The target was a LysR family transcriptional regulator.

Target sequence: MEHKLSLDEFDALEQVSTLKKGAKPSACVNRNAKRLSGIKLIAFRRDGGLELTDNGRQFLFIKQCLDGLRTLADGGSHSLPSAVAQFLARKSHIEAANEPGQWQITERGRESLAESASQA

Starting minibinder sequence: SELDELISYIESGDFKPAMKLFRELAEELGLENEYTMLSAQSVFNDEEELKELFGKYYEKLKERERERQ

Here is the predicted structure of the unmutated complex.
């Protein structure tokens, strides 16, 4: 059985990724923490705080890459977070657009986006 | 065996049947998290990267099957 995370669960993952030591988790994080921990995307530190596992970081990053590709496929060219752009460009899924600092999707990127949707 | 079938698909580059068979085996062996990660990680990879990725997860299936037997 394949599980896609809901938008609420992805929001919780992202919020854990920026949670500083000692900060109180949001209601969004609290309502999702047990499930995300159960599927090993987050873990509790020794002090009882929350952190992403390596799997959680990878899952969130892949989602960010897909969101970036979707944005480019819908809108022609756009800026992207630096790590996302470097990864997708290294994979030849995006290329520099004419405007500085903007990217556009390649045919390889469109193929990956379409493949991802059909595997769901 | 199904593991032999899986590695054959991987080596021949037949990644769609490989993924389907991996999913079935992972569900049987309690490796649903690994299937989820393999599926997510495969999105951006070319054929050679996919062979390496599937090979890594194939070894995890082998290890779990040995533990069950």
């Amino acid at each position: 059985m394949e599980h896609k995370l809901s938008l609420d669960e992805f929001d919780a993952l992202e919020q854990v990724s920026t949670l500083k030591k000692g900060a109180k988790p949001s209601a969004c994080v609290n309502r999702n923490a047990k499930r995300l921990s159960g599927i090993k995307l987050i873990a509790f530190r020794r002090d009882g705080g929350l952190e992403l596992t390596d799997n959680g970081r990878q899952f969130l990053f892949i989602k960010q890459c897909l969101d970036g590709l979707r944005t480019l496929a819908d809108g022609g060219s756009h800026s992207l977070p630096s790590a996302v752009a470097q990864f997708l460009a290294r994979k030849s899924h995006i290329e520099a657009a004419n405007e500085p600092g903007q990217w556009q999707i390649t045919e390889r990127g469109r193929e990956s986006l379409a493949e991802s949707a059909s595997q769901a | 065996s199904e593991l032999d079938e899986l590695i054959s698909y991987i080596e021949s580059g037949d990644f769609k049947p490989a993924m389907k068979l991996f999913r079935e085996l992972a569900e049987e062996l309690g490796l649903e998290n690994e299937y989820t990660m393999l599926s997510a990680q495969s999105v951006f990879n070319d054929e050679e990267e996919l062979k390496e990725l599937f090979g890594k997860y194939y070894e995890k299936l082998k290890e779990r099957e040995r533990e069950r037997q």

All structures and outcomes described here were computed by prediction, not measured in an assay.

The first step was A40->D, in helix 3 of the binder, where the alanine only grazed target I62. When this mutation was put into the binder, predicted affinity fell, and the starting design remained the parent. The variant could not be placed on the target with confidence. A likely reason is that a charged carboxylate is costly to bury beside a hydrophobic side chain.

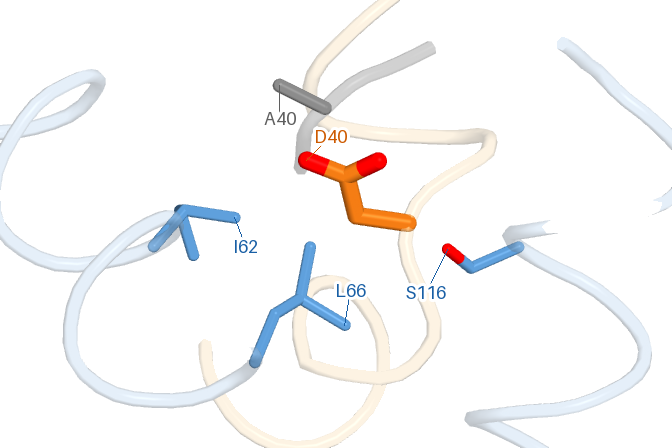
A40->D laid onto the parent's pose near target I62, L66 and S116, with the old side chain gray, the new one orange and target residues blue. Here and below, any dashes link polar atoms that lie close in one sampled model; the discussion ignores those that don't recur across predictions.

Also in helix 3, V43->L replaced a valine that lay against target L66 and S116 and made a backbone hydrogen bond to S112. For predicted binding, the mutation was neutral, and it was not kept. Leucine retained the packing but lost the hydrogen bond, while binder Q41 settled against target Q58. The site apparently had room for a larger aliphatic group without rewarding it.

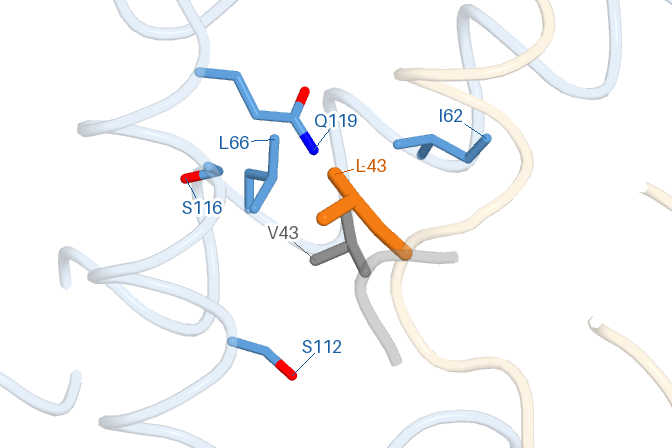
V43->L with target I62, L66, S112, S116 and Q119.

N45->M changed a binder loop residue that hydrogen-bonded to target K91 and had a backbone hydrogen bond with R108. For the binder carrying it, modelled association was favored over the parent, and the variant became the new parent. Methionine only brushed target R108. Binder F44 gained contact with target S112, and binder V43 lost contact with target S116. These contacts do not readily explain the gain, though the loop may have settled differently.

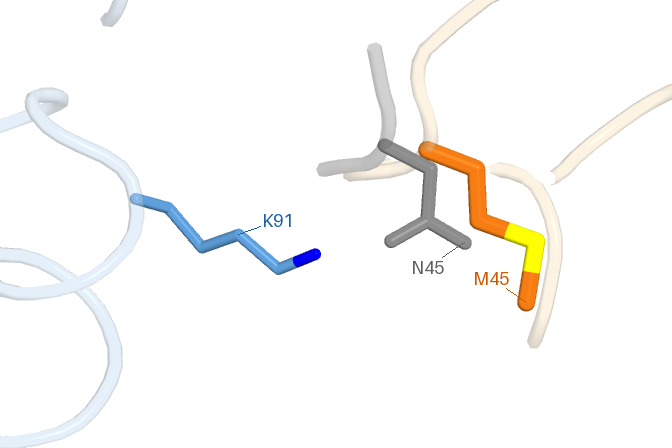
N45->M beside target K91.

The next step, V43->P, altered the helix 3 valine, which now rested on target I62 and L66. This variant was predicted to bind worse and was set aside. No reliable bound arrangement emerged. Proline lacks an amide hydrogen and restricts the backbone, so it may have distorted the end of the helix.

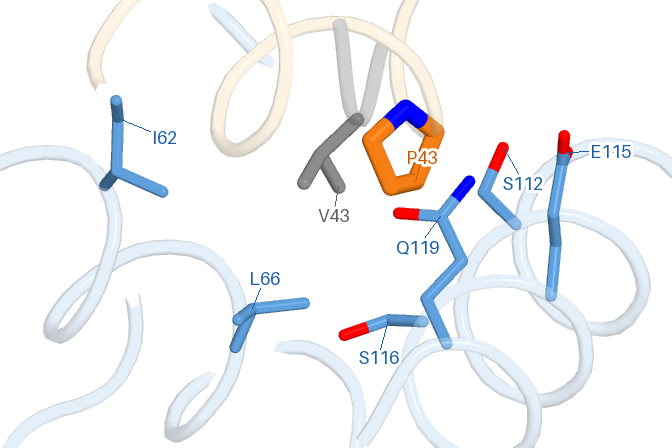
V43->P with target I62, L66, S112, E115, S116 and Q119.

V43->T exchanged the same valine, still against target I62 and L66, for a polar residue of similar shape. With threonine in the binder, predicted affinity held, and the parent was retained. Threonine touched both target residues, although binder T36 lost contact with target H3. Its branched shape probably preserved the fit well enough for a hydroxyl to be tolerated.

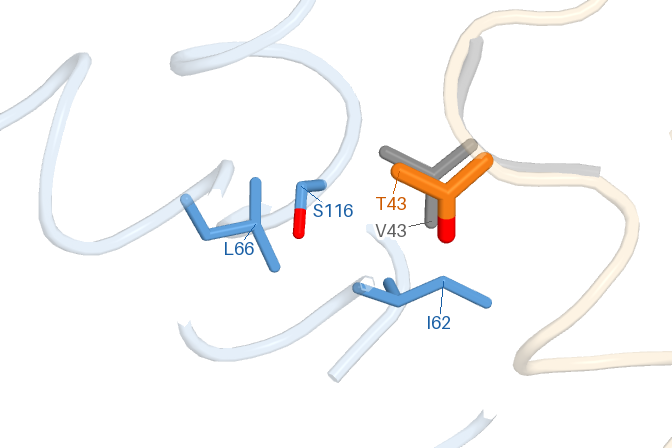
V43->T near target I62, L66 and S116.

In the binder loop, F44->V replaced a phenylalanine surrounded by target I62, C65, L66, L69, F87, L88, H93 and S112. The mutation was highly detrimental to predicted binding and was discarded. The variant had no dependable placement on the target. Valine is hydrophobic but short, and it probably could not fill the largely nonpolar pocket that the ring had occupied.

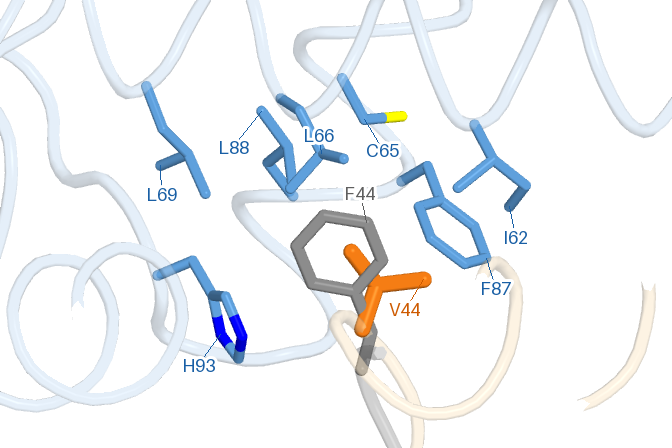
F44->V among target I62, C65, L66, L69, F87, L88 and H93.

F44->T removed the same ring from the same target pocket. Modelled association was strongly disfavored relative to the parent, so phenylalanine stayed. The bound geometry was again uncertain. A hydroxyl would suit these surroundings poorly, but since nonpolar valine had also fared badly, loss of the large ring was the simpler explanation.

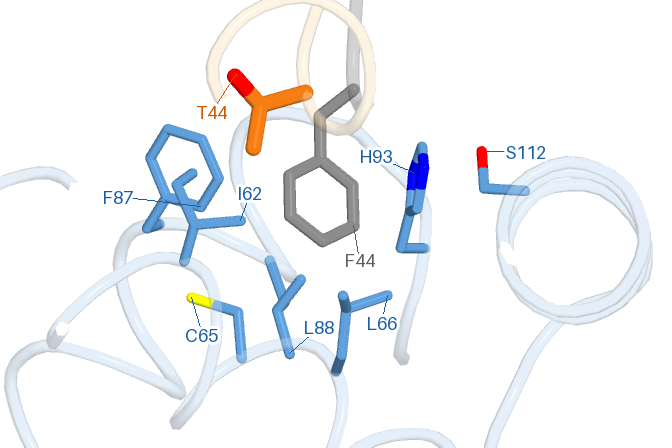
F44->T laid onto the parent's pose among target I62, C65, L66, F87, L88, H93 and S112.

At the neighboring loop position, M45->Y replaced the methionine that lightly touched target R108. The resulting variant was expected to bind less well and was not carried forward. Its contacts could not be assigned confidently. A rigid aromatic ring may have been harder to accommodate here than either flexible methionine or small asparagine.

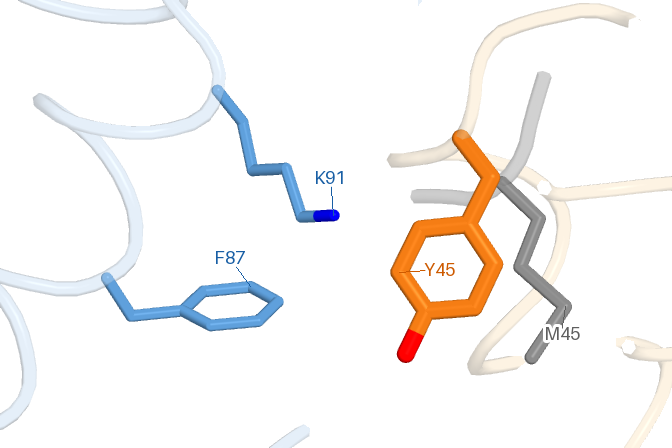
M45->Y near target F87 and K91.

F44->P returned to the binder phenylalanine that sat among target L66, F87, L88 and their neighbors. When proline was introduced, predicted affinity fell sharply, and the parent stood. No convincing complex was obtained. Like valine and threonine, proline probably left much of the pocket empty, and it may also have constrained the loop.

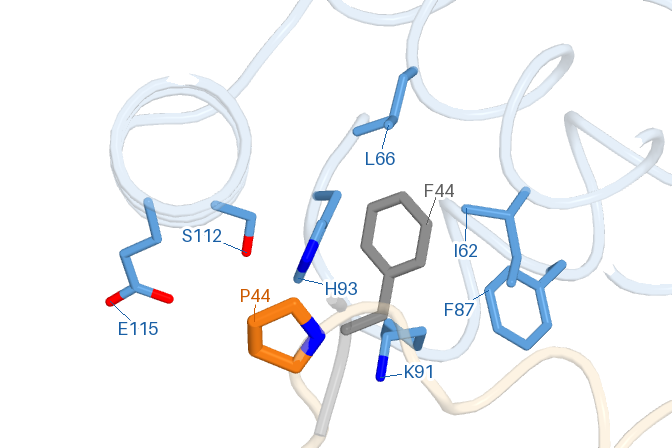
F44->P with target I62, L66, F87, K91, H93, S112 and E115.

In binder helix 4, L50->R replaced a leucine that had no persistent contact with the target. For computed binding, the mutation was beneficial, and it joined N45->M in the parent. Arginine formed a salt bridge with target E115, while binder T36 lost contact with target H3. The long, positively charged side chain probably helped by reaching an acidic partner that leucine could not use.

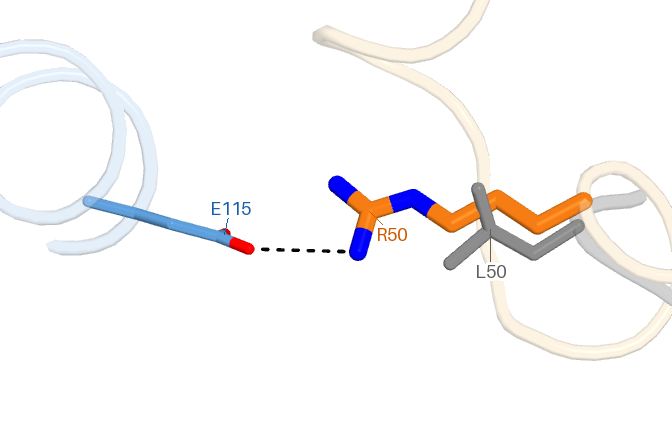
L50->R beside target E115.

V43->P was then tried in this new parent, where the valine still lay against target I62 and L66. Predicted association was disfavored, and valine was kept. Proline made a backbone hydrogen bond to target S112 and contacted S112, E115 and S116 instead of the hydrophobic pair. Binder F44 lost touch with target L69 and S112, suggesting that proline had also disturbed the seating of the adjacent ring.

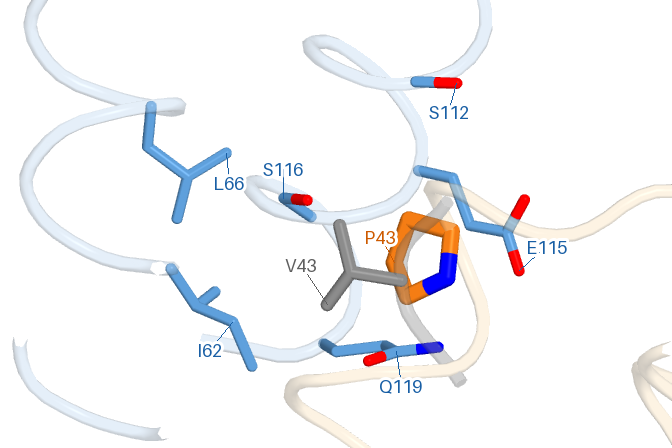
V43->P shown with target I62, L66, S112, E115, S116 and Q119.

Early in binder helix 3, E32->G removed a glutamate side chain that only skimmed target I39. The variant was predicted to bind about as well as the parent and was not adopted. Glycine made no lasting target contact, while binder T36 regained contact with target H3. The glutamate seemed to contribute little in this background.

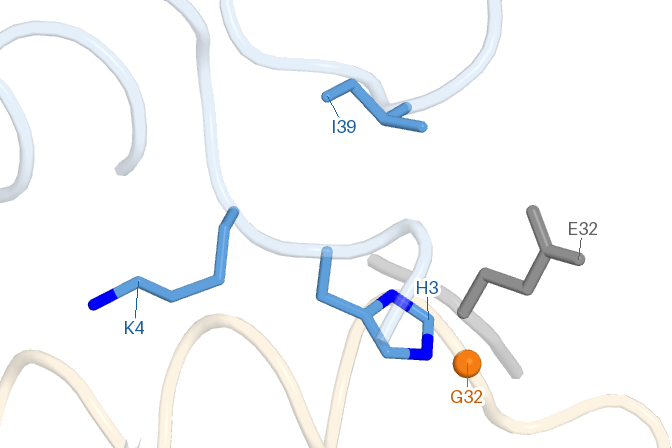
E32->G near target H3, K4 and I39.

One helical turn along, T36->I changed a threonine that leaned on target F59. Once isoleucine was in the binder, predicted affinity rose greatly, and this variant became the parent. Isoleucine contacted both target F59 and K4. In addition, binder E32 gained a salt bridge with target R35 and packing against I39, and binder N33 gained a hydrogen bond to the backbone of target I39. The larger nonpolar side chain probably fitted the aromatic ring and the aliphatic part of the lysine better, seating this stretch of helix so that its neighbors could engage.

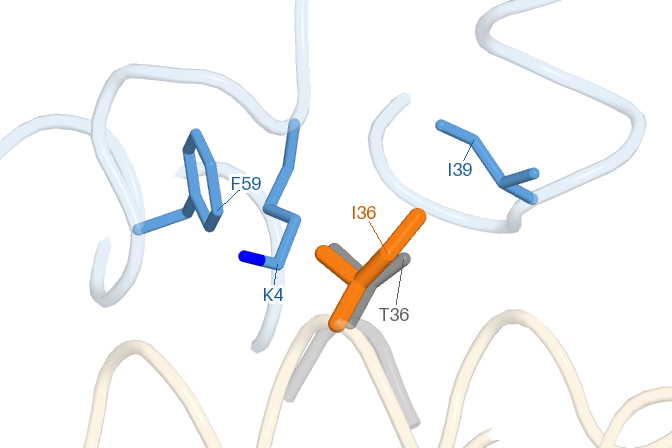
T36->I with target K4, I39 and F59.

The following step applied V43->P to the updated parent, whose valine touched target M1, I62 and L66. The mutation was detrimental to modelled binding and was dropped. Proline lay against target S112, E115 and S116, with backbone hydrogen bonds to R108 and S112. Binder Y35 lost its hydrogen bond to target K4, and binder S39 and F44 lost contact with target M1 and S112, respectively. The new bonds apparently did not repay the lost interactions.

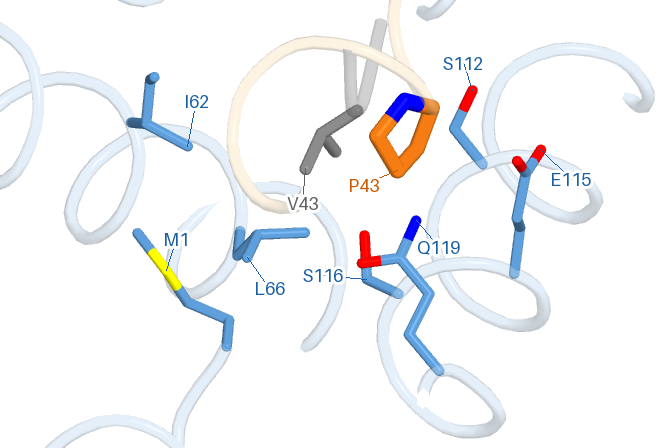
V43->P among target M1, I62, L66, S112, E115, S116 and Q119.

R23->Y altered binder helix 2, at an arginine with no consistent target contact. Computed association was on par with the parent, which was left unchanged. Tyrosine also found no stable partner, and binder M37 lost contact with target F59 at no evident cost. The position probably lay outside the working interface.

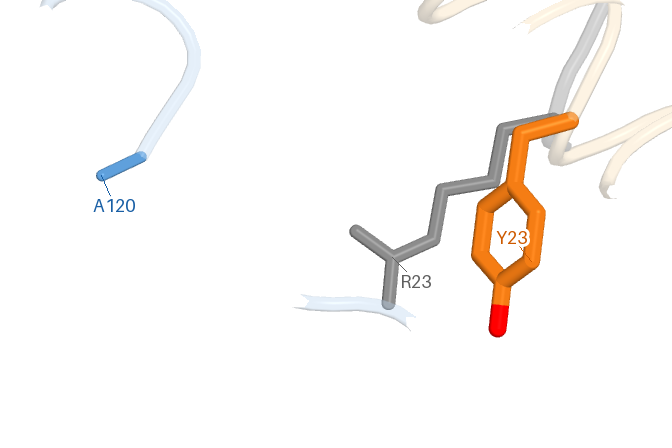
R23->Y with target A120.

Back in helix 3, N33->I replaced an asparagine that nestled against target I39 and K40 and hydrogen-bonded to both N55 and the backbone of I39. This variant was predicted to bind far worse and was rejected. Isoleucine made only glancing contact with target I39, L41 and N55. Binder Y35 left target K4 for H3, and binder S39 lost target M1. An aliphatic side chain cannot supply the amide's hydrogen bonds, and their loss probably loosened this part of the helix.

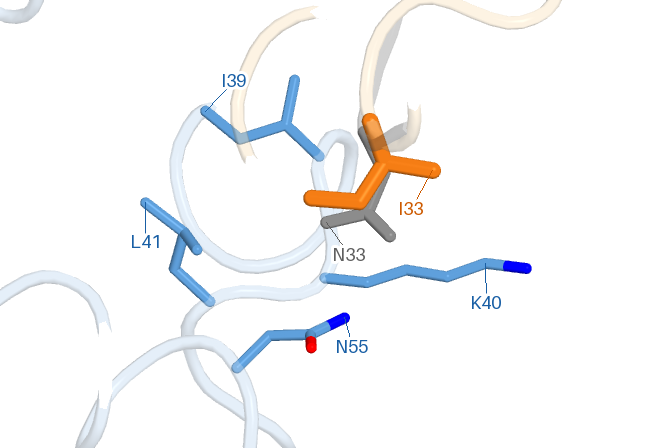
N33->I near target I39, K40, L41 and N55.

N33->Y substituted the same asparagine, which linked target N55 to the backbone of target I39. When tyrosine was put in its place, predicted affinity dropped steeply, and the parent was kept. Tyrosine packed against target I39, K40 and N55 and still hydrogen-bonded to N55, but the bond to the I39 backbone was absent. Binder M37 also lost contact with target Q58 and F59. Both replacements lacked that backbone bond, suggesting that the compact amide's geometry mattered more than added surface.

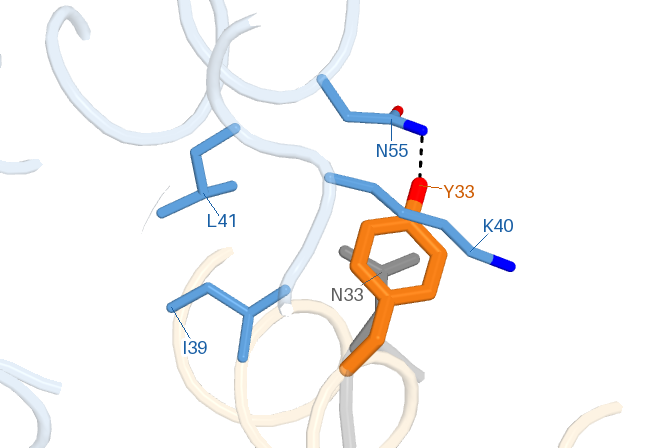
N33->Y with target I39, K40, L41 and N55.

The best design overall carried T36->I/N45->M/L50->R. It was predicted to bind far better than the starting design, with a confidently modelled interface.

Final sequence: SELDELISYIESGDFKPAMKLFRELAEELGLENEYIMLSAQSVFMDEEERKELFGKYYEKLKERERERQ

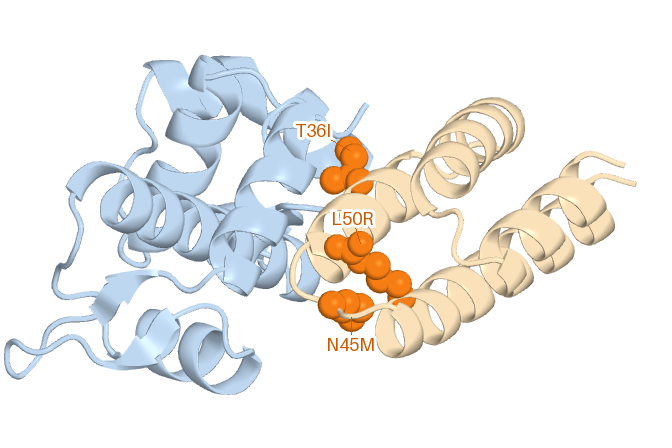
The whole final complex, with the target pale blue, the binder pale orange and the side chains changed by T36->I/N45->M/L50->R as orange spheres.

For this target, the predictions favored an interface built on binder helix 3 and the loop after it. Two binder residues were especially sensitive: F44, whose large aromatic ring filled the pocket lined by target I62, C65, L66, L69, F87, L88 and H93, and N33, whose small amide reached target N55 and the I39 backbone. Between them, binder position 36 did much better with hydrophobic isoleucine than with threonine against target F59 and K4. Binder position 43 accepted valine, leucine or threonine, and position 45 favored methionine, for reasons the contacts left unclear. Complementary charges flanked this core. Binder R50 paired with target E115, and binder E32 and E49 paired with target R35 and K91, although the value of those two pairs was not tested separately.

The predictions argued against small side chains at binder position 44, isoleucine or tyrosine at 33, aspartate at 40, tyrosine at 45, and proline at either 43 or 44.